Biochemist: What surface of the target does the binder cover?

Structural biologist: The target is a cytoplasmic protein from Actinomycetes, possibly just one domain of it. The site is a patch of beta strands, rich in small and aliphatic side chains, and the loops around it. All structures and binding outcomes here come from computation, and none from measurement.

Biochemist: The target sequence is MLEYTDAPGDRTTEHEHPDSVMVTLSSFRRRLHAGDAYRDVDLPTGLARWLPAQRHSGENIGDTASHALFVELKDGGPARPDEARLGPE

The starting nanobody is QVQLQESGGGLVQAGGSLRLSCVASGRISSSNVFVWFRQAPGKERKFVAAILRKITFYAESVKGRFTISRDNAKNTVHLQMNSLKPEDTAVYYCHSVSGHDLKAYWGKGTQVTVSS

Co-folded model of the target and the binder:
């Protein structure tokens, strides 16, 4: 289980991570980059979100710190609901 | 499907201690994350402490003063709060997340008031 925090205006470099569950510890707004495209998301406190294994970068575009826990999923984890598998982001 | 009930709040003088409890009922496993949040009047809910199995995390403002623990036999999570300050005054909420179904649950909250 990993803890992530940043400040408004912070940007991560592109990196890879395994399948994980994010649990938000604060409310924050992020810009998620995919090549030249981006998608802005609002993340309320106490949200659970499945994150598929992927290579990505992101930016804190809100007025508050990003703060979240990442719980990495092991091989052979349980089947996931289709709803939790959020699109081709 | 999961219910969370907090207890142990109250009024205490600065420098005092309180121990909060969160009793979970329903479908709970060792893979559930438990989180304490707090909310002062007119403020956002803020993270206090989290536990998954034996791994713990704390907000910087409470490190060394607060201890989160879990009693699996009783499906209970505790927050031991020592060296309390007026800034710790808030409603404290128990929160749980299951990695299986990605559902999150909230308790009703318990008031903690620290007087100077």
């Amino acid at each position: 289980m990993l803890e992530y925090t940043d400040a408004p205006g912070d940007r991560t470099t592109e990196h890879e991570h395994p399948d994980s569950v994010m649990v938000t510890l604060s409310s924050f707004r992020r810009r998620l980059h995919a090549g030249d495209a981006y998608r802005d998301v609002d993340l309320p406190t106490g949200l659970a979100r499945w994150l598929p294994a992927q290579r990505h970068s992101g930016e804190n575009i809100g007025d508050t710190a990003s703060h979240a826990l990442f719980v990495e999923l092991k091989d052979g984890g349980p089947a996931r609901p289709d709803e939790a598998r959020l699109g081709p982001e | 499907q999961v219910q969370l009930q907090e207890s142990g709040g109250g009024l205490v003088q600065a420098g005092g201690s309180l121990r909060l409890s969160c009793v979970a009922s329903g479908r709970i496993s060792s893979s559930n994350v438990f989180v304490w949040f707090r909310q002062a009047p007119g403020k956002e809910r803020k993270f206090v402490a989290a536990i998954l199995r034996k791994i713990t995390f704390y907000a910087e403002s409470v490190k060394g003063r607060f201890t989160i623990s879990r009693d699996n036999a009783k499906n209970t999570v505790h927050l031991q709060m020592n060296s309390l300050k007026p800034e710790d005054t808030a409603v404290y909420y128990c929160h749980s997340v299951s990695g299986h179904d990605l559902k999150a649950y909230w308790g009703k909250g318990t008031q903690v008031t620290v007087s100077s």

Structural biologist: Numbering runs sequentially along each chain, with no antibody scheme. Each variant mutates the incumbent, the best binder so far, which for now is the starting nanobody.

Biochemist: How is predicted binding affected by V97M, in CDR3? The starting design has no reliable pose, so V97 has no known partners.

Structural biologist: Negatively. The methionine variant can't be placed reliably either, so no contact explains the decline.

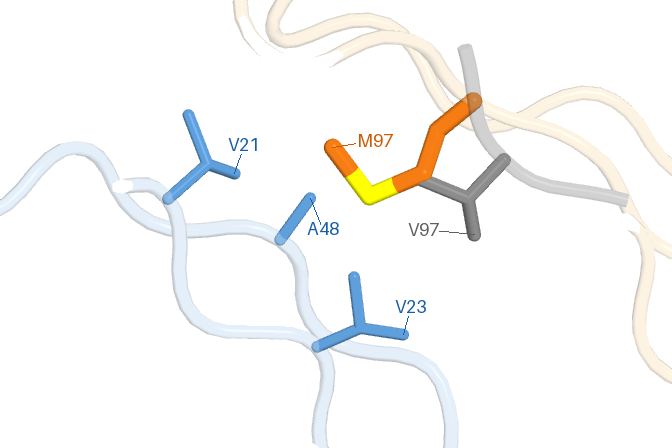
V97M near target V21, V23 and A48; close-ups show old side chains in gray, new ones in orange and target residues in blue. These views use one predicted model apiece and draw its polar contacts as dashes; a bond that most other predictions lack is treated as absent in the text.

Biochemist: What's your verdict on L52K with F57V, two CDR2 positions also without assigned contacts: help, hindrance or neither?

Structural biologist: Neither, in the prediction. Adding a charge and removing a ring leaves the pose unresolved.

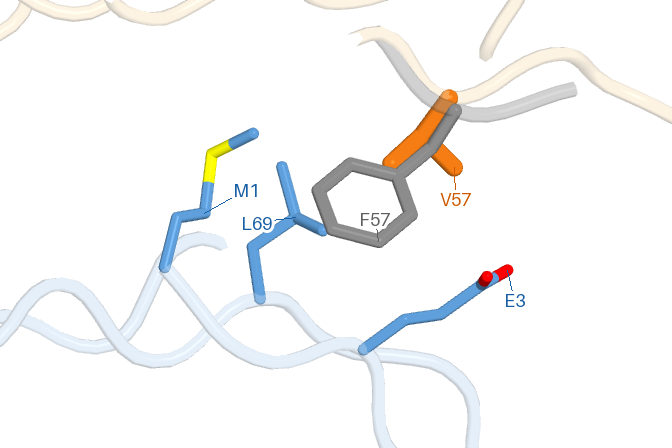
F57V beside target M1, E3 and L69.

Biochemist: Characterise the effect of V33D with V35T. These CDR1 valines have no established partners.

Structural biologist: Unfavourable: predicted binding suffers. Making both positions polar may remove useful hydrophobic surface, but without a dependable pose that is a guess.

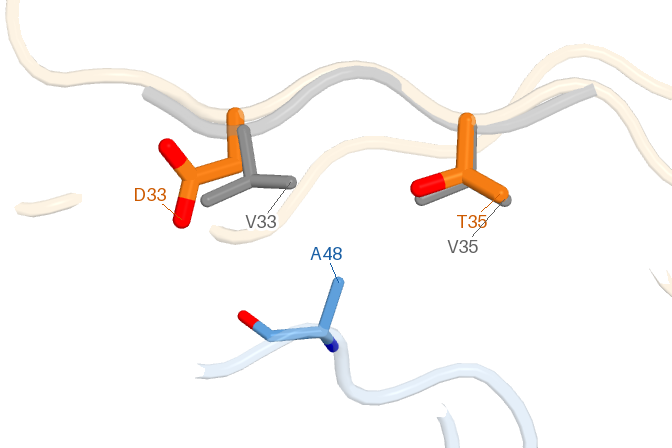
V33D and V35T near target A48, with the old binder superposed on the new pose.

Biochemist: How does binding respond to L52V with I55V, again at CDR2 positions we can't yet place?

Structural biologist: It hardly changes in the model. Both side chains get smaller, and the docking remains uncertain.

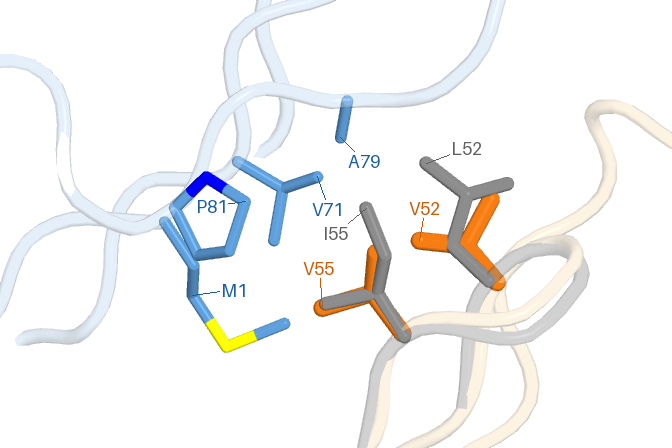
L52V and I55V with target M1, V71, A79 and P81, the old binder superposed on the new pose.

Biochemist: Do H100I and L102V together help or hinder? Neither CDR3 residue has defined contacts.

Structural biologist: They help, by prediction, and this becomes the incumbent. A credible pose appears, with V102 against target V21, A48, R49 and W50, while I100 finds no consistent partner. A compact hydrophobe plausibly suits that patch, though the two mutations can't be separated.

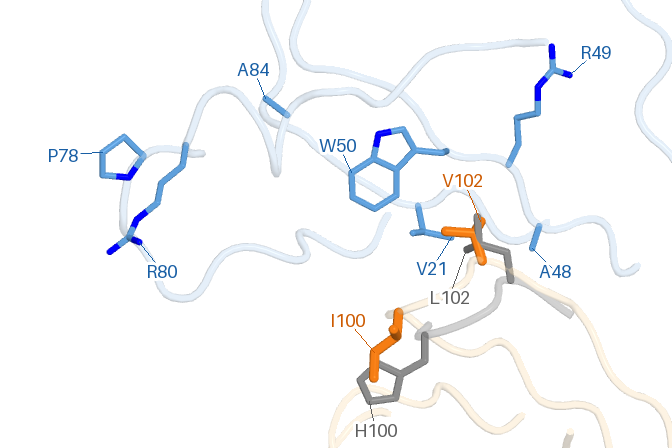
L102V and H100I with target V21, A48, R49, W50, P78, R80 and A84.

Biochemist: Characterise I55F. In CDR2, I55 rests against target M1.

Structural biologist: Neutral: modelled binding is essentially unaltered. The ring only grazes M1, so the extra bulk seems to buy nothing. I55 stays.

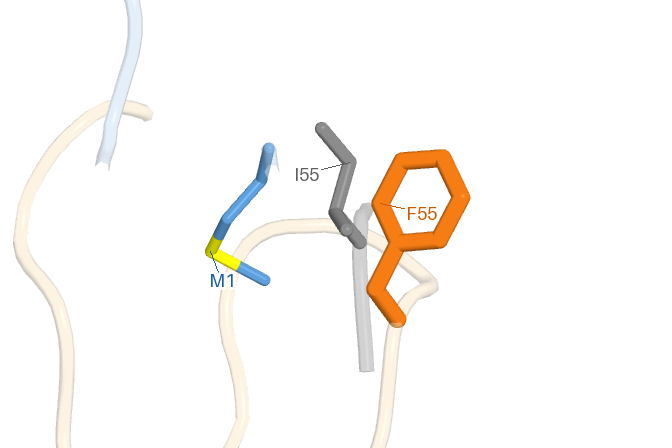
I55F beside target M1.

Biochemist: How is binding affected by V97I with A104Q? In CDR3, V97 sits on target V23 and A48, and A104 brushes G46 and A48.

Structural biologist: Negatively, the prediction says, and the pose becomes unreliable. Isoleucine may crowd a snug spot, or glutamine may be too polar for its neighbours; either could be responsible.

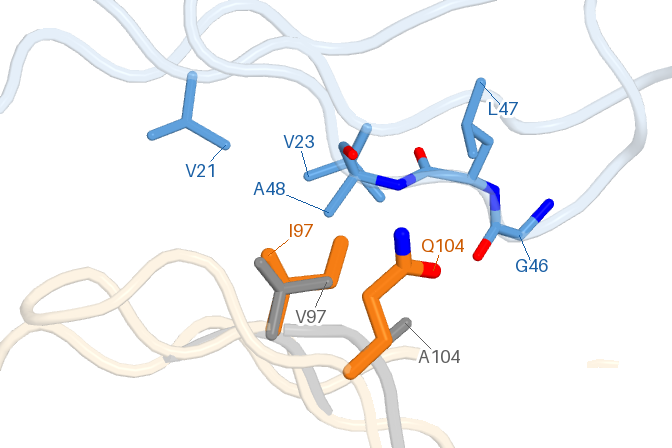
V97I and A104Q on the earlier design's pose, with target V21, V23, G46, L47 and A48.

Biochemist: Your verdict on F57N? The phenylalanine lies against target M1, E3 and L69.

Structural biologist: Neither help nor hindrance in the model. Asparagine trades that packing for a hydrogen bond to E3, which perhaps compensates. The ring appears dispensable, though the incumbent keeps it.

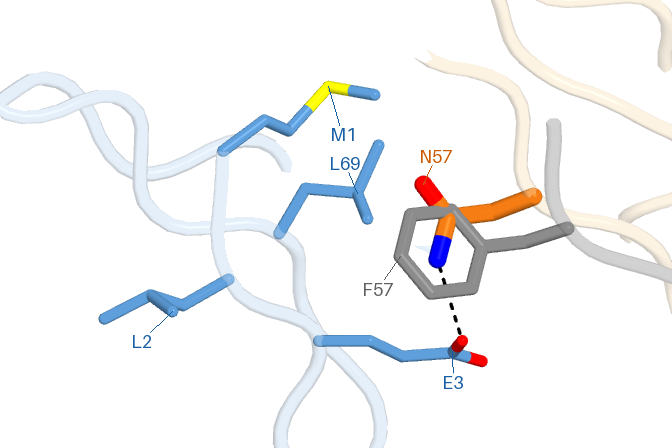
F57N with target M1, L2, E3 and L69.

Biochemist: Characterise H95S. This histidine, at the base of CDR3, leans on target G46.

Structural biologist: Unfavourable: computed binding suffers, and the model no longer settles on a pose. Glycine leaves the target's backbone accessible, and serine is probably too short to reach and cover it.

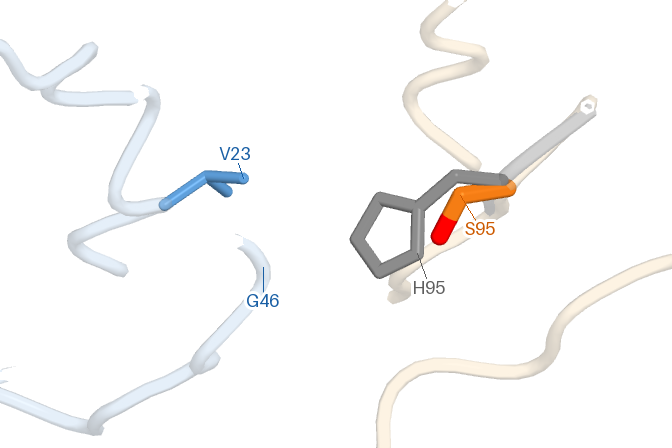
H95S on the earlier design's pose, with target V23 and G46.

Biochemist: What does G99I do to binding? This CDR3 glycine just skims target L73.

Structural biologist: It brings a large predicted improvement, giving a new incumbent. I99 packs against target V21 and V71. It likely buries hydrophobic strand surface that glycine left uncovered, and it may also stiffen the loop.

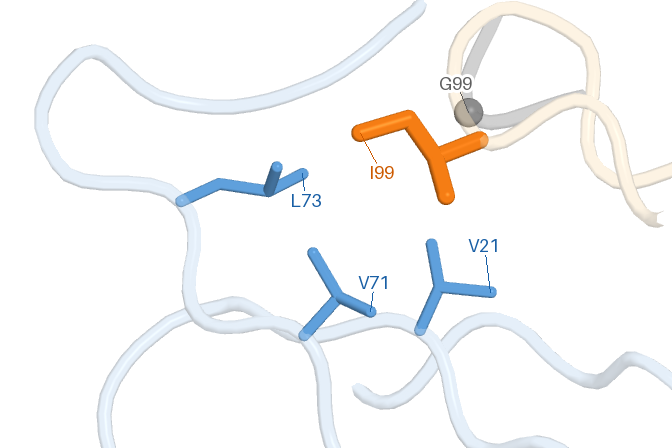
G99I with target V21, V71 and L73.

Biochemist: Help or hindrance: F57D with V97Y? F57 contacts target M1, E3 and L69, while V97 contacts V23 and A48.

Structural biologist: A severe hindrance in the prediction, with no trustworthy pose left. Aspartate could repel E3, and tyrosine could be too big for valine's space. The pairing doesn't tell us which matters more.

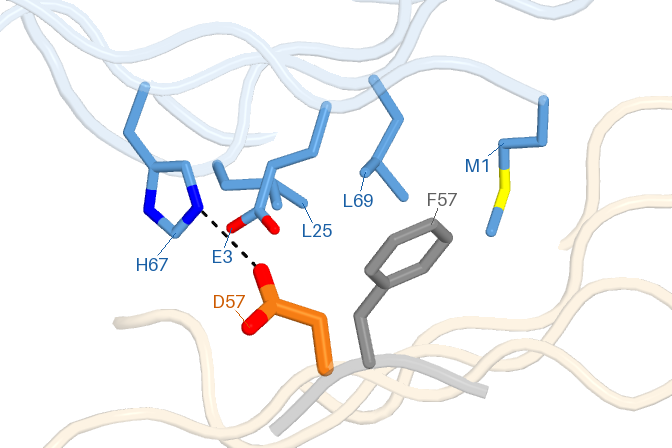
F57D with target M1, E3, L25, H67 and L69.

Biochemist: Characterise V33L. V33 makes only glancing contact with target V71.

Structural biologist: Neutral: predicted binding is much the same. Leucine reaches target V23 and L69, but those contacts bring no clear gain, so valine stays.

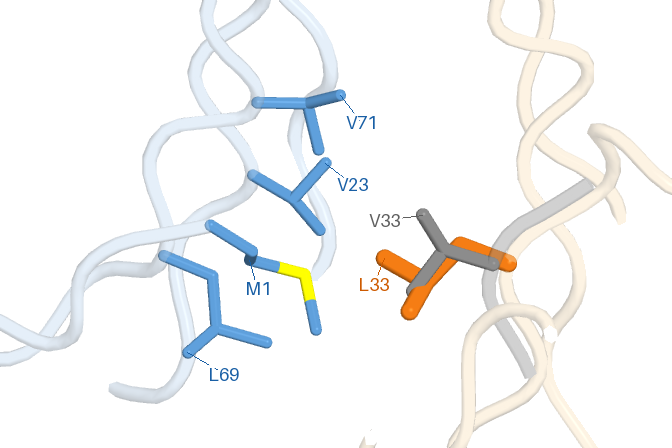
V33L with target M1, V23, L69 and V71.

Biochemist: How is binding affected by I99F with A104Q? I99 covers target V21 and V71, and A104 lightly touches G46 and A48.

Structural biologist: Negatively, according to the model. F99 keeps both partners and adds L73, and Q104 packs against A48, so the contacts don't explain the loss. Both variants carrying A104Q fare worse, which casts suspicion on glutamine, but it never appears alone.

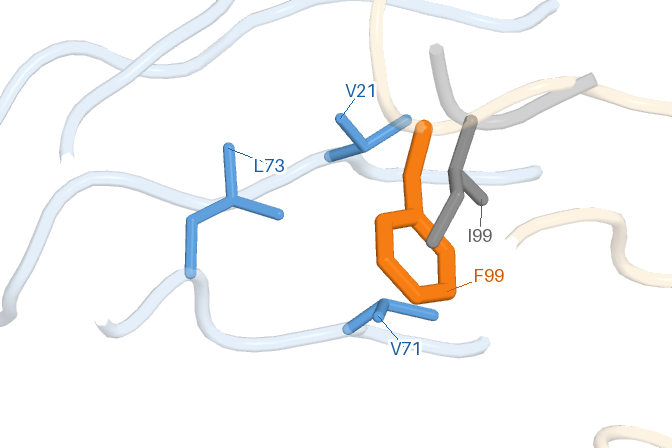
I99F with target V21, V71 and L73.

Biochemist: Your verdict on L52I with V102A? L52 meets target M1 and V71; V102 meets V21, A48, R49 and W50.

Structural biologist: No real predicted difference, so the incumbent stands. I52 keeps the same partners, and A102 retains all but A48. Elsewhere, binder V35 gains packing with target L25, while binder I55 loses M1. Both mutated positions seem to tolerate a similar hydrophobe.

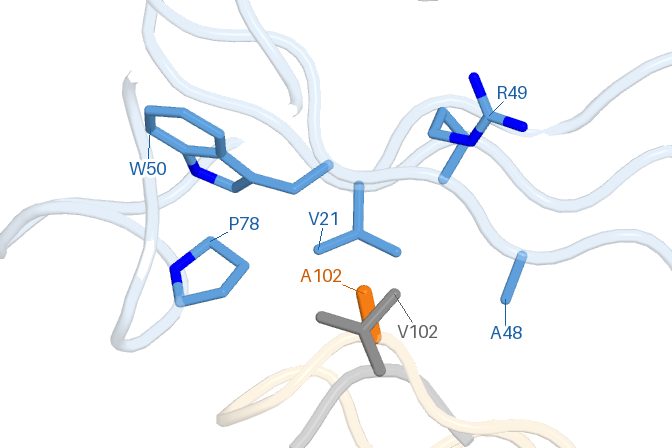
V102A with target V21, A48, R49, W50 and P78.

Biochemist: Characterise H95Y with A104P. H95 packs against target G46 and hydrogen-bonds to its backbone; A104 grazes G46 and A48.

Structural biologist: Neutral in the calculation, so neither is kept. Y95 preserves both interactions with G46 and reaches target V23, which binder V97 loses. Proline makes the same faint contacts as alanine. Set beside serine, this suggests that position 95 needs a ring long enough to bring a polar group to that backbone.

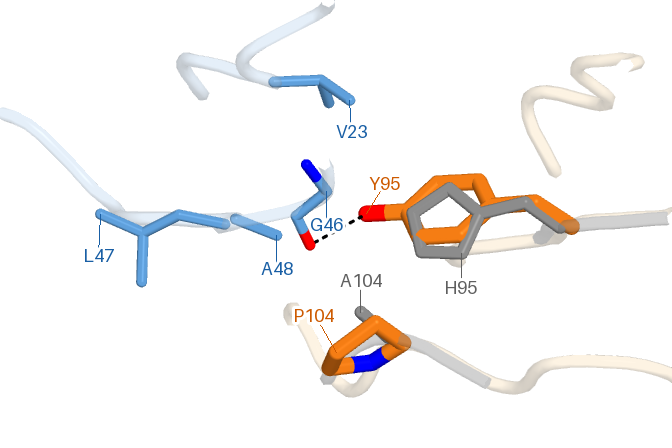
H95Y and A104P with target V23, G46, L47 and A48.

Biochemist: How does binding respond to F57I with I100R? F57 rests on target M1, E3 and L69, and I100 has no regular partner.

Structural biologist: Positively, by prediction, and both enter the incumbent. I57 keeps M1 and E3 but gives up L69, while R100 brushes target P78 and A79. Arginine may suit an exposed position better than isoleucine, particularly on an acidic target, but the contacts offer little explanation and neither mutation is isolated.

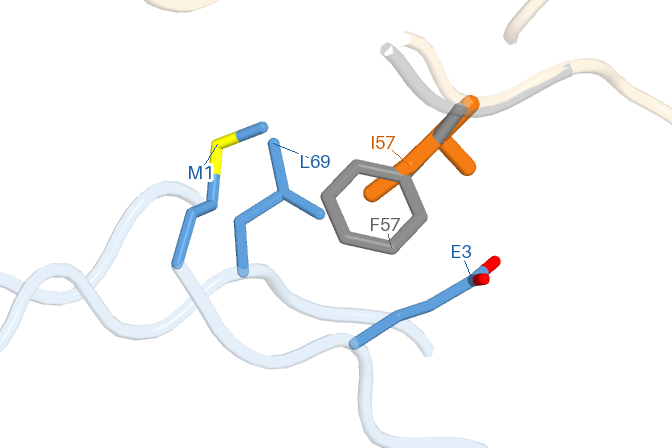
F57I with target M1, E3 and L69.

Biochemist: Do V35W and I99V together help or hinder? V35 skims target L25, and I99 sits on V21 and V71.

Structural biologist: They hinder predicted binding badly, and the pose is no longer dependable. Tryptophan may not fit between the proteins, and valine may fall short of the surface isoleucine covers. The blame could lie with either or both.

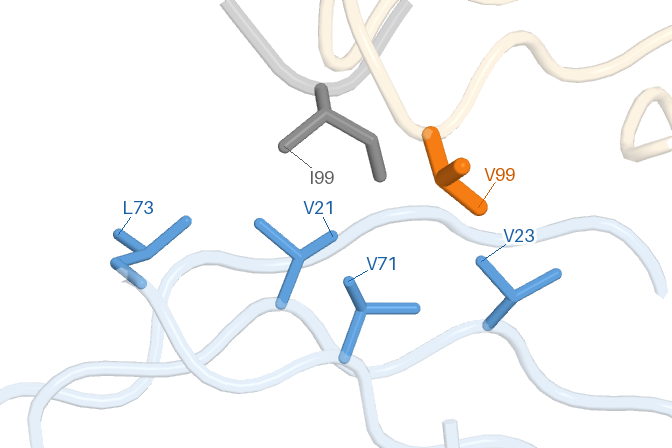
I99V with target V21, V23, V71 and L73.

Biochemist: Characterise V33L with A104Y. V33 lightly touches target L69 and V71, as A104 does G46 and A48.

Structural biologist: Favourable: modelled binding improves, and this becomes the incumbent. L33 packs against target V23 and L69, and Y104 against L47 and A48. Binder V102 gains target A84 and loses W50, while binder V97 loses A48. V33L alone was neutral, which points toward the tyrosine covering more hydrophobic surface, although that comparison used an earlier incumbent.

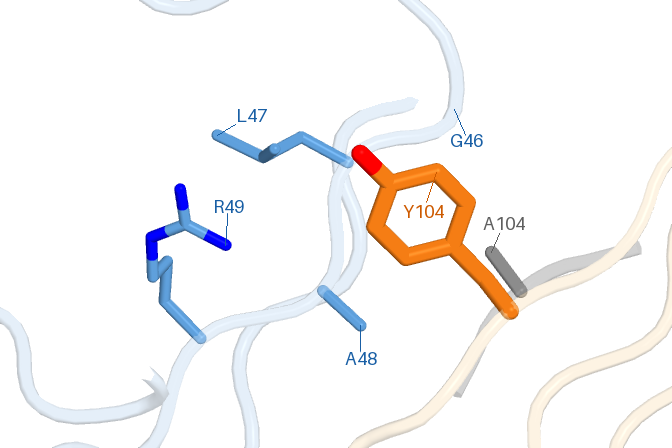
A104Y with target G46, L47, A48 and R49.

Biochemist: How is binding affected by L33H with H95G? L33 lies on target V23 and L69, and H95 has its packing and backbone hydrogen bond with G46.

Structural biologist: Very negatively in the prediction, and no reliable pose survives. Glycine removes the side chain that engages G46, echoing the loss with serine. A polar histidine between V23 and L69 may add to the damage.

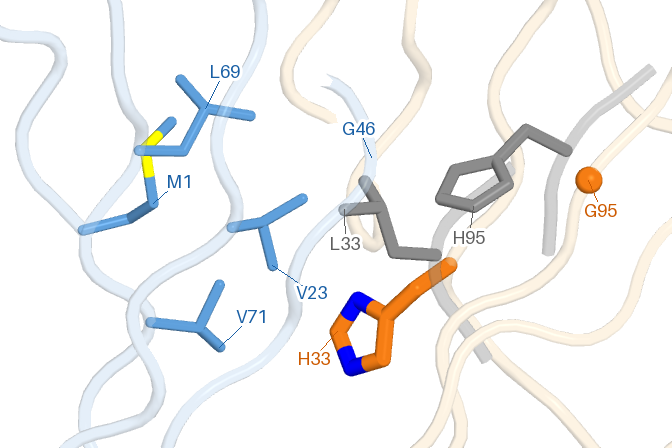
L33H and H95G with target M1, V23, G46, L69 and V71.

Biochemist: Which design comes out best overall?

Structural biologist: The one carrying V33L, F57I, G99I, H100R, L102V and A104Y relative to the start. Its predicted binding is far better, and its interface is modelled with confidence.

Its sequence is QVQLQESGGGLVQAGGSLRLSCVASGRISSSNLFVWFRQAPGKERKFVAAILRKITIYAESVKGRFTISRDNAKNTVHLQMNSLKPEDTAVYYCHSVSIRDVKYYWGKGTQVTVSS

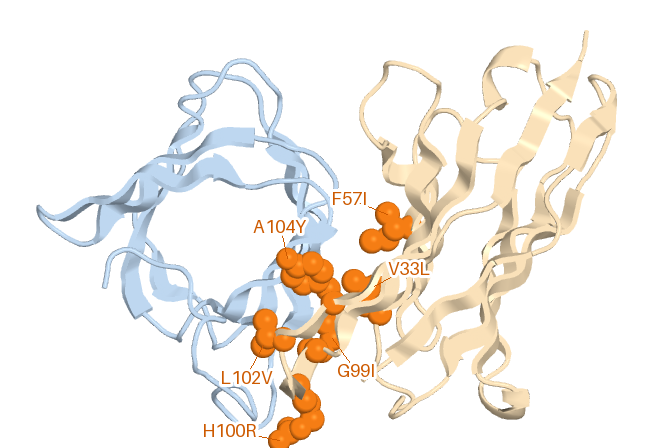
The whole final complex, with the target pale blue, the binder pale orange and side chains that differ from the start as orange spheres.

Biochemist: So what does this target want from a binder?

Structural biologist: The predictions favor hydrophobic cover of its strands, led by CDR3. Isoleucine at binder position 99, over target V21 and V71, gives the clearest gain from a single mutation. They also favor a small hydrophobe at 102, near target V21, A48 and R49, valine at 97 on V23, and probably tyrosine at 104 over L47 and A48. Position 95 needs a side chain, histidine or tyrosine, that can hydrogen-bond to the backbone of target G46. R100 bonds to target A79 backbone to backbone, so the case for arginine itself is less certain.

Around that core, binder L33 covers target V23 and L69. The framework contributes F37 on target L25 and T45, F47 on L25 and H67, and W106 on G46. In CDR2, L52, I55 and I57 gather around target M1 and appear fairly tolerant of substitution.

The predictions argue against shrinking position 95 or enlarging 97. More tentatively, since these mutations come in pairs, they disfavor polar residues at 33, tryptophan at 35, aspartate at 57, valine or phenylalanine in place of I99, and glutamine at 104.